The target was a nuclease from Siphonobacter.

Target sequence: MAARLASNLLIENLKQEVNGLLYTSESDAPFEVNALPEWQEETPPEAEALRTLLGLEADVPVKIQKIESFFRPLLKTYDWFGEEENQTVERYQQLKSFVATQLTKPQVYRVGEVEIDIYIVGQSVDGPWVSLKTKATETE

Starting minibinder: NKKKKKKKKEKLIERLINIIKEVIEILKMLREGKGKKSKARRMLKRLIHRFGRLYKKMRKRGDSEFIEFAERFFEFLKRLAKKLSQ

This is the structural model for those sequences.
């Protein structure tokens, strides 16, 4: 039974969950964990609010994605996978479970095209919001 | 209209050539055998993602020989990845 963590401990445990873990697309990128103290609302930011939080130009695309859709391709295994690949899938499953149990109202944002910043934003049990960031390369 | 289709096909072929060049680089790293297997495996995983996106476009062309080549090449990449995982 996993007790929900207050934001300061949540951030440290989330950092441990992603330590050494790479998000692989056409590139490899680590995950970064940050507090999001500028967001104090009870709902996840809408795309325009996220642009403001991140200091983005108005023409930068921001697409909202469901948390399940973010993880679904990461959890697939294939017959050509070896031990390293299967262990990485297990770590993605652990991360998905951690996010599902420790954060409320989680939401994924894809920022940009081709070189995409991906943010997972969610609220800790004691109120503060946190972000988990990685990057993807998806040639069109 | 034929000019536009020819240009799209040329762009797909250019992307394919760049992927093949990277496969050659991976094979060179493996032939050298100097502890580069882990790097080659990571390069190949990223390449499989890149080819997967290109493959979707190749399928849309409708040319059966082009699609058959793409399927064989994808299987080759996957077999290479499996060998590198052992």
């Amino acid at each position: 039974m996993a007790a929900r963590l207050a934001s300061n401990l949540l951030i440290e445990n989330l950092k441990q969950e992603v330590n050494g873990l790479l998000y692989t697309s056409e590139s490899d990128a680590p995950f970064e964990v940050n507090a999001l103290p500028e967001w104090q609302e009870e709902t996840p930011p809408e795309a325009e609010a996220l642009r403001t939080l991140l200091g983005l130009e108005a023409d930068v695309p921001v697409k909202i994605q469901k948390i399940e859709s973010f993880f679904r391709p990461l959890l697939k295994t294939y017959d050509w996978f070896g031990e390293e690949e299967n262990q990485t899938v297990e770590r993605y499953q652990q991360l998905k479970s951690f996010v599902a149990t420790q954060l409320t109202k989680p939401q994924v944002y894809r920022v940009g095209e081709v070189e995409i910043d991906i943010y997972i934003v969610g609220q800790s049990v004691d109120g503060p919001w946190v972000s988990l960031k990685t990057k993807a390369t998806e040639t069109e | 209209n034929k000019k536009k289709k020819k240009k799209k096909k040329e762009k797909l072929i250019e992307r394919l050539i760049n992927i093949i060049k990277e496969v050659i680089e991976i094979l060179k790293m493996l032939r050298e055998g100097k502890g580069k297997k882990s790097k080659a495996r990571r390069m190949l995983k990223r390449l499989i993602h890149r080819f997967g996106r290109l493959y979707k476009k190749m399928r849309k062309r409708g040319d059966s020989e082009f699609i058959e080549f793409a399927e064989r090449f994808f299987e080759f990449l996957k077999r290479l990845a499996k060998k590198l995982s052992q």

All structures and binding outcomes here were computed, not measured in the lab.

The first step applied R15Q/H49K to the starting design, our initial incumbent, and was predicted to disfavor binding strongly. The binder's Arg15, in helix 1, had hydrogen-bonded to the backbone of target Glu140, while its His49, in helix 2, lay against the target loop of Thr24, Ser25 and Glu26. The variant could not be placed reliably, and neither mutation could be singled out as the cause.

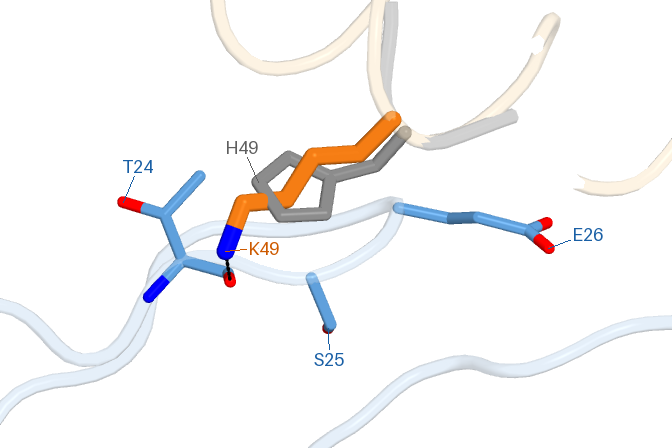
H49K beside Thr24, Ser25 and Glu26, with the old side chain in gray, the new one in orange and these target residues in blue. In every panel, a dashed line is a polar contact in that particular model; some don't hold up in repeat predictions, and the text doesn't count them.

Next to the incumbent, the R41N/K45N/K78F variant was predicted to bind far worse. On the binder, Arg41 and Lys45 of helix 2 had formed salt bridges with target Glu84 and Glu85 respectively, and Lys78 of helix 3 had rested on target Trp80. No dependable complex emerged, perhaps because short, neutral asparagines could not replace those charge pairs.

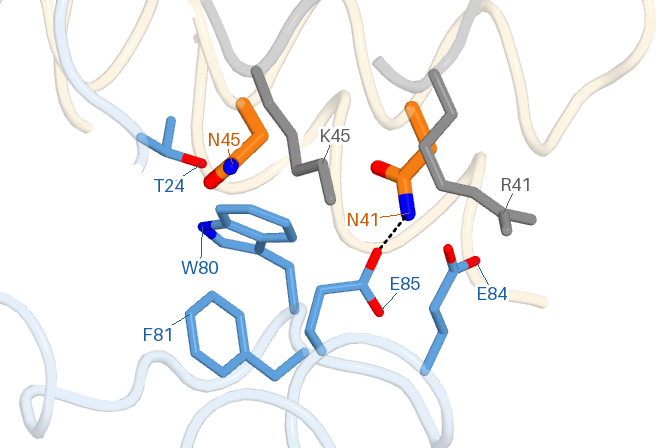
K45N and R41N with target Thr24, Trp80, Phe81, Glu84 and Glu85.

The modelled interaction between the target and the R41K/R46Q/K82R variant suffered badly, leaving its placement uncertain. Binder positions 41 and 82, previously touching target Glu84 and Trp80, kept their charge. Binder Arg46, however, had stretched from helix 2 along target Glu26 and Ser27 to pair with Asp28, so neutralizing it was a plausible, though unisolated, cause.

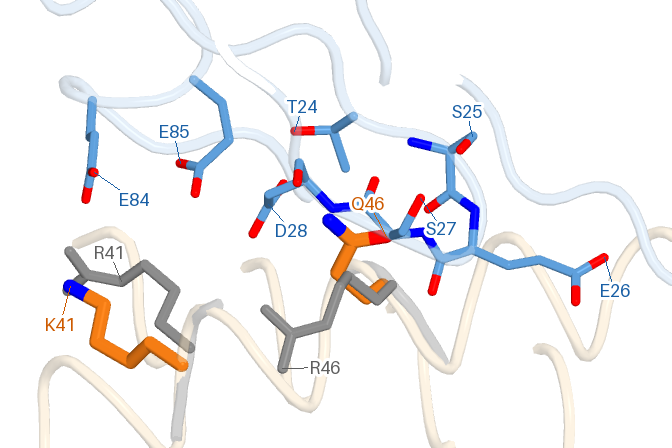
R46Q and R41K, laid onto the earlier design's pose, with target Thr24 through Asp28, Glu84 and Glu85.

Predicted affinity following K45N/R53M/K82R turned out lower. Arg53, in binder helix 2, had formed salt bridges with target Glu26, Glu138 and Glu140 and a hydrogen bond to the Thr139 backbone; methionine merely leaned on target Ser25. The binder shifted, its Asn45 hydrogen-bonding to target Trp80 and Glu85 and its Arg82 pairing with target Asp79. These gains apparently did not repay the lost charge pairs.

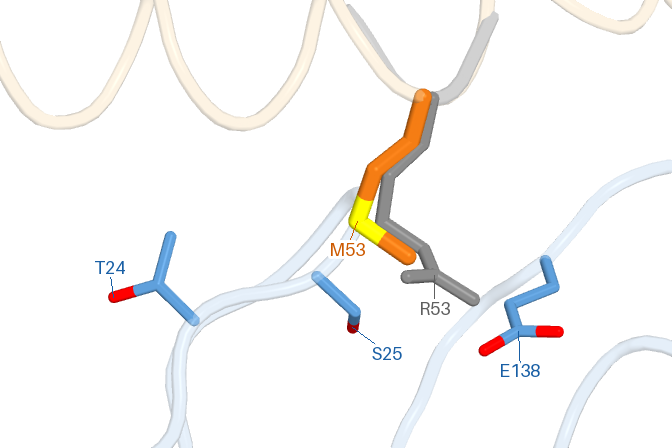
R53M with target Thr24, Ser25 and Glu138, the old binder laid onto the new pose.

For the binder carrying R41M/R46K/R50I, the computed association was disfavored relative to the incumbent. It docked differently: Met41 had no lasting partner, Lys46 met target Thr24, and Ile50 sat against target Thr24, Trp80 and Glu85. The original helix 2 arginines had engaged target Glu84, Asp28 and Glu26, which suggested that together they helped orient the helix.

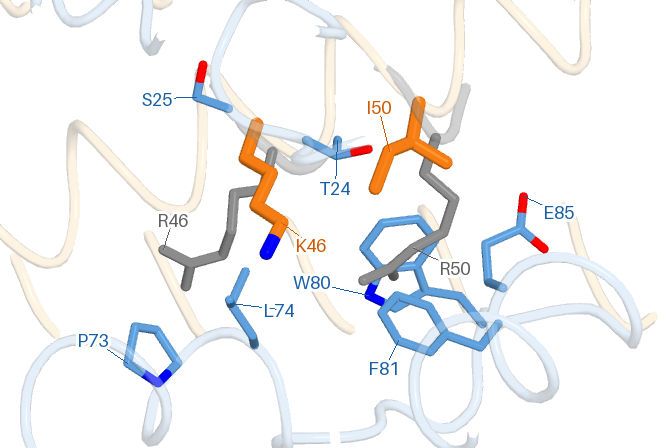
R46K and R50I with target Thr24, Ser25, Pro73, Leu74, Trp80, Phe81 and Glu85, the old binder laid onto the new pose.

Applied to the incumbent, K57R disfavored predicted binding. Lys57, in binder helix 2, had rested against target Glu140, whereas arginine formed salt bridges with target Glu26 and Glu138 and reached the Thr139 backbone. But the binder moved, and among other changes its Arg41 let go of target Glu84. A locally richer set of contacts seemed to come at the expense of the overall fit.

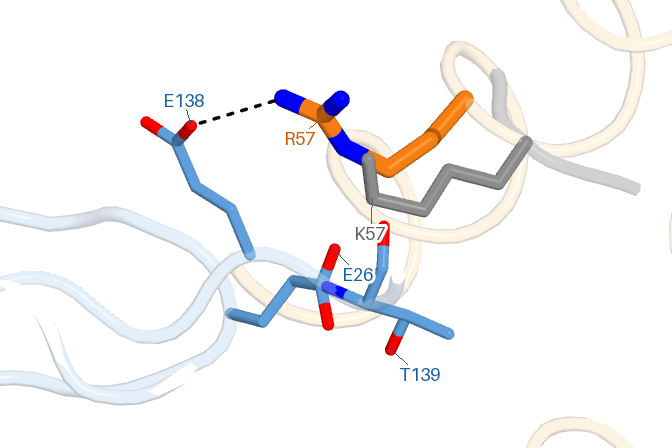
K57R with target Glu26, Glu138 and Thr139, the old binder laid onto the new pose.

Next to the incumbent, the K45M variant was predicted to bind better, and it became the new incumbent. Binder position 45 gave up its salt bridge to target Glu85 but stayed against that residue and now also touched target Trp80. Methionine is flexible and nonpolar, and covering the tryptophan ring was probably worth more than the charge pair.

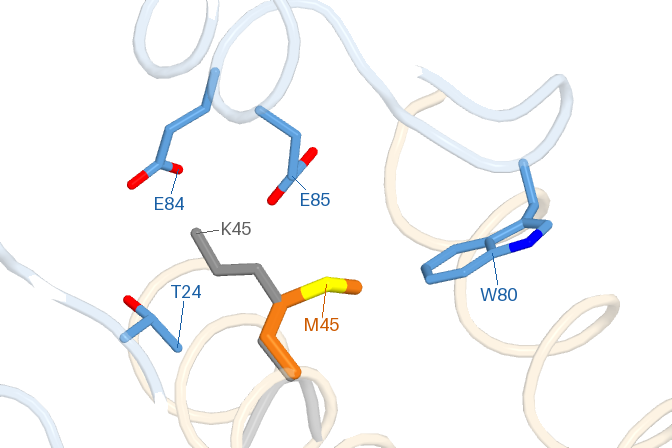
K45M with target Thr24, Trp80, Glu84 and Glu85.

The modelled interaction between the target and the F74L variant was essentially unaffected. Neither side chain at this helix 3 position made steady contact with the target. Binder His49 lost touch with target Glu26 at no evident cost, and the mutation was not kept.

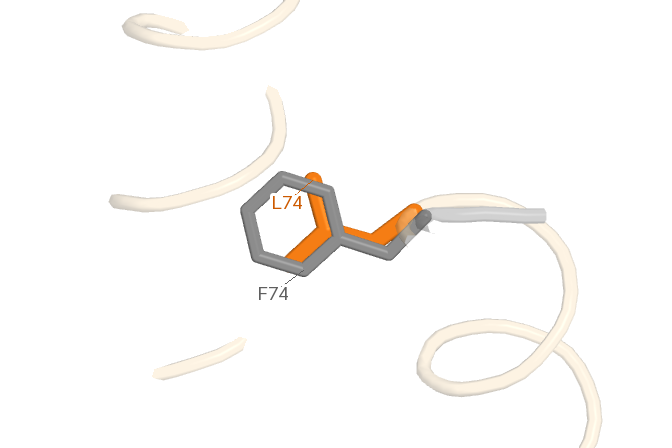
F74L, with no target residue near enough to draw.

Predicted affinity following R50E/K82A turned out far lower, with no trustworthy placement of the binder. Its Arg50 had lain against target Glu26, so glutamate there would probably be repelled, while alanine removed most of the Lys82 chain that had touched target Trp80. This step could not separate the two effects.

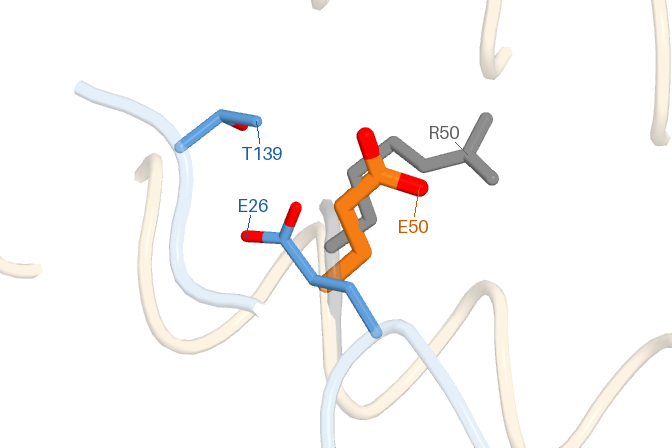
R50E with target Glu26 and Thr139.

For the binder carrying K2E/A81M, the computed association was favored over the incumbent, and both mutations were carried forward. Position 2, in helix 1, had no steady target contact before or after. In helix 3, Ala81 had touched only target Trp80; methionine also reached Glu85, and binder Met45 picked up target Phe81. Fuller nonpolar packing was the likelier explanation, although A81M was never tested alone.

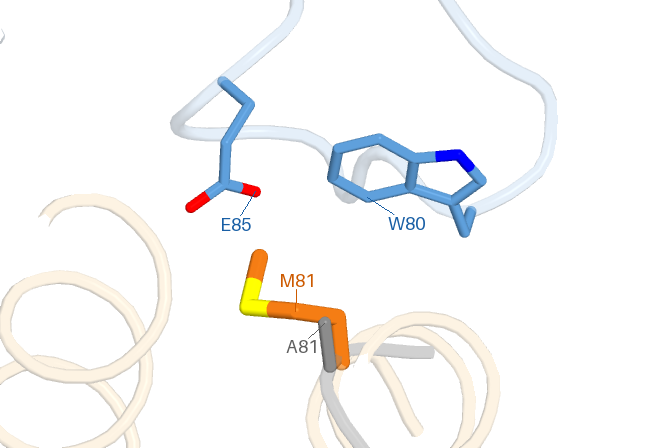
A81M with target Trp80 and Glu85.

Applied to this incumbent, K78F/K82A was predicted to disfavor binding. Both new helix 3 side chains still touched target Trp80, but binder Arg42 lost its salt bridge to target Glu84, and binder Met45 and His49 lost target Glu85 and Thr24 respectively. Lysine may have suited this edge because it offers a long carbon chain to the ring and a positive tip to the acidic surroundings.

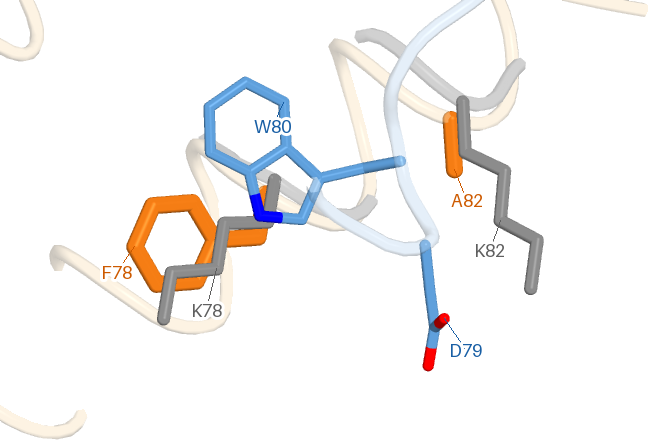
K82A and K78F with target Asp79 and Trp80.

The modelled interaction between the target and the R42H variant suffered greatly. In binder helix 2, the salt bridge from Arg42 to target Glu84 became a hydrogen bond. Histidine is shorter and mostly uncharged at neutral pH, so it was presumably a poorer match for this acidic region.

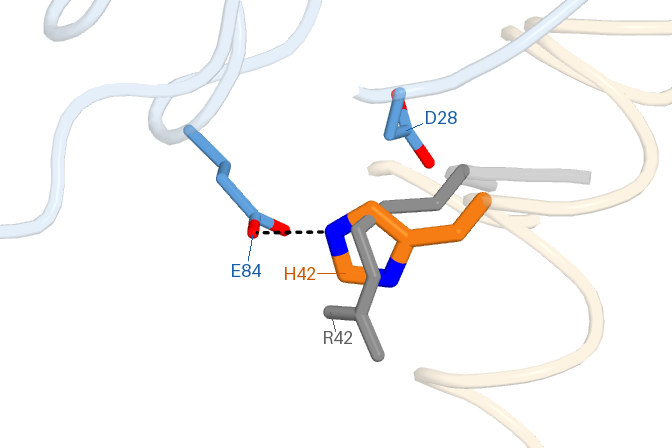
R42H with target Asp28 and Glu84.

Predicted affinity following R42N turned out far lower too, and no reliable complex was obtained. Asparagine can donate hydrogen bonds but cannot form a salt bridge with target Glu84. Together, these single mutations suggested that binder position 42 needed arginine's charge, its reach, or both.

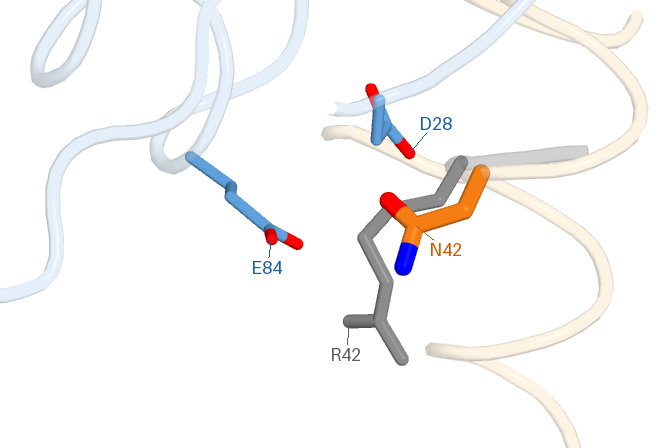
R42N, laid onto the earlier design's pose, with target Asp28 and Glu84.

For the binder carrying K9I/K36N/L44I, the computed association was favored, making it the incumbent. These positions lay in helix 1, a loop and helix 2, and none steadily touched the target before or after. Elsewhere, binder Arg15 gained a hydrogen bond to target Thr139 and binder Lys82 met target Asp79, while binder Arg42 lost its bridge to target Glu84. That particular bridge therefore seemed dispensable, and the contacts did not clearly explain the gain.

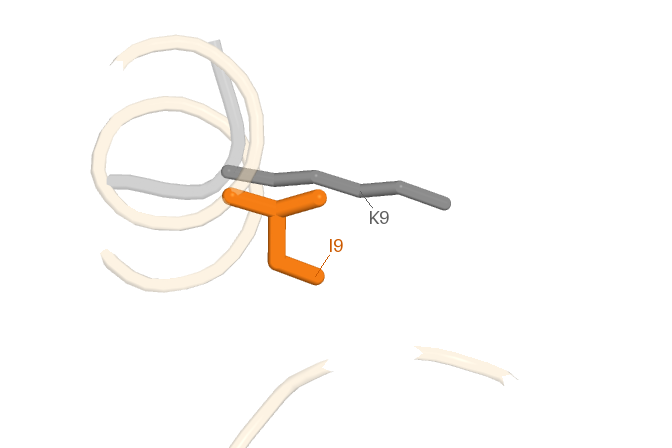
K9I, with no target residue near enough to draw.

Applied to the new incumbent, R15I/R46Q/K57E strongly disfavored predicted binding. Binder Ile15 only grazed target Glu140, losing arginine's hydrogen bonds. Binder Gln46 held target Asp28 by a hydrogen bond in place of a salt bridge, and binder Glu57 had no stable partner. Each mutation removed positive charge facing acidic loops, a likely shared reason for the decline.

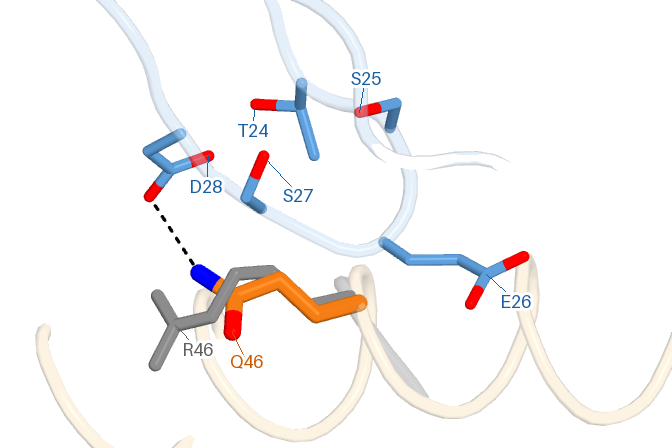
R46Q with target Thr24, Ser25, Glu26, Ser27 and Asp28.

Next to the incumbent, the H49K/S64R variant was predicted to bind about equally well, and it was not adopted. Binder Lys49 kept target Ser25 and Glu26 but not Thr24, while position 64, in helix 3, stayed out of the interface. Lysine's acceptability here hinted that R15Q had mattered in the first step, although the surrounding sequence had since changed.

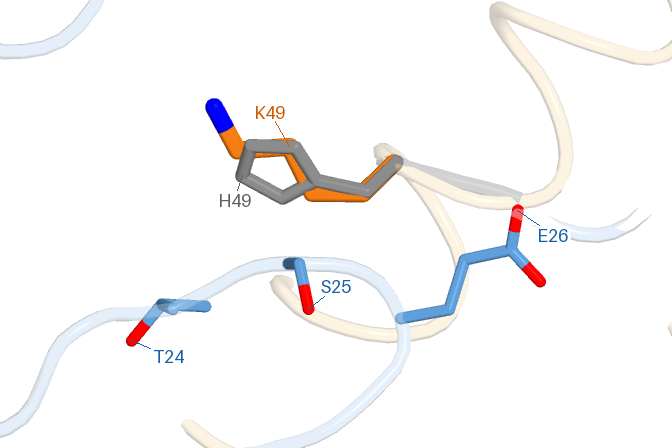
H49K with target Thr24, Ser25 and Glu26.

The modelled interaction between the target and the R15K/G35I/M45L variant was largely unaffected, so the incumbent stayed. Binder Lys15 preserved the hydrogen bond to the target's Glu140 backbone, and binder loop position 35 made no steady contact. Binder Leu45 kept target Trp80, exchanging Phe81 and Glu85 for Thr24. New salt bridges from binder Arg42 and Arg50 to target Asp28 and Glu26 may have offset any losses.

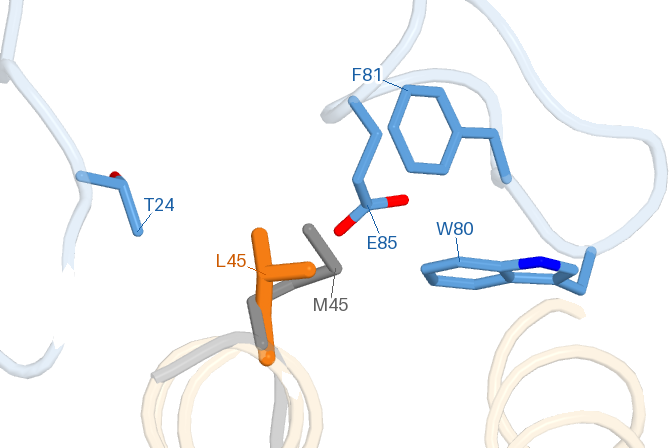
M45L with target Thr24, Trp80, Phe81 and Glu85.

The best design overall thus carried K2E/K9I/K36N/L44I/K45M/A81M. It was predicted to bind far better than the starting design, with a confidently modelled interface.

Its sequence: NEKKKKKKIEKLIERLINIIKEVIEILKMLREGKGNKSKARRMIMRLIHRFGRLYKKMRKRGDSEFIEFAERFFEFLKRLMKKLSQ

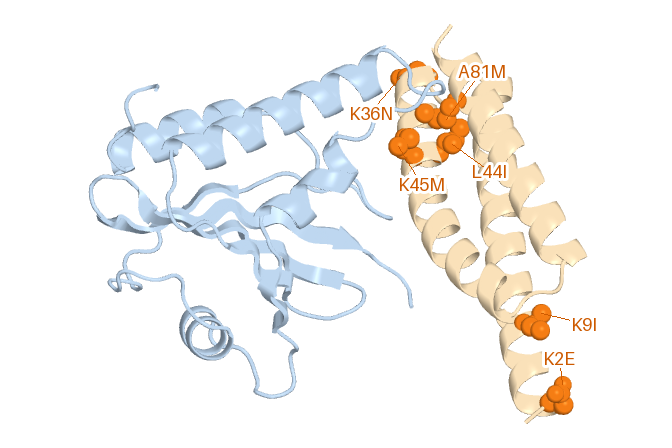
The whole final complex, with the target in pale blue, the binder in pale orange and side chains that differ from the start as orange spheres.

Against this target, the predictions favored long, positively charged side chains facing the acidic surface. Binder helix 2 carried most of them: Arg46 at target Asp28, Arg50 at Glu26, Arg53 between Glu26 and Glu138, Lys57 at Glu140, and Arg41 at Glu84 and Glu85. Single mutations supported keeping binder Arg42, even without a lasting salt bridge. Binder position 15 accommodated arginine or lysine as a donor to the target's Glu140 backbone, and position 49 accommodated histidine or, in the later design, lysine.

The predictions also favored nonpolar packing around target Trp80. The binder supplied it through Ile48, Met81 and Met45, where leucine appeared tolerable alongside other mutations, with Lys78 and Lys82 bordering the ring.

The changes to avoid, by these predictions, were neutral or acidic replacements of the basic residues facing the target's carboxylates, the joint replacement of those bordering lysines with phenylalanine and alanine, and arginine at binder position 57, which shifted the whole binder. The one interface position where giving up a positive charge clearly improved predicted binding was 45, where a flexible, nonpolar side chain could reach the target's Trp80.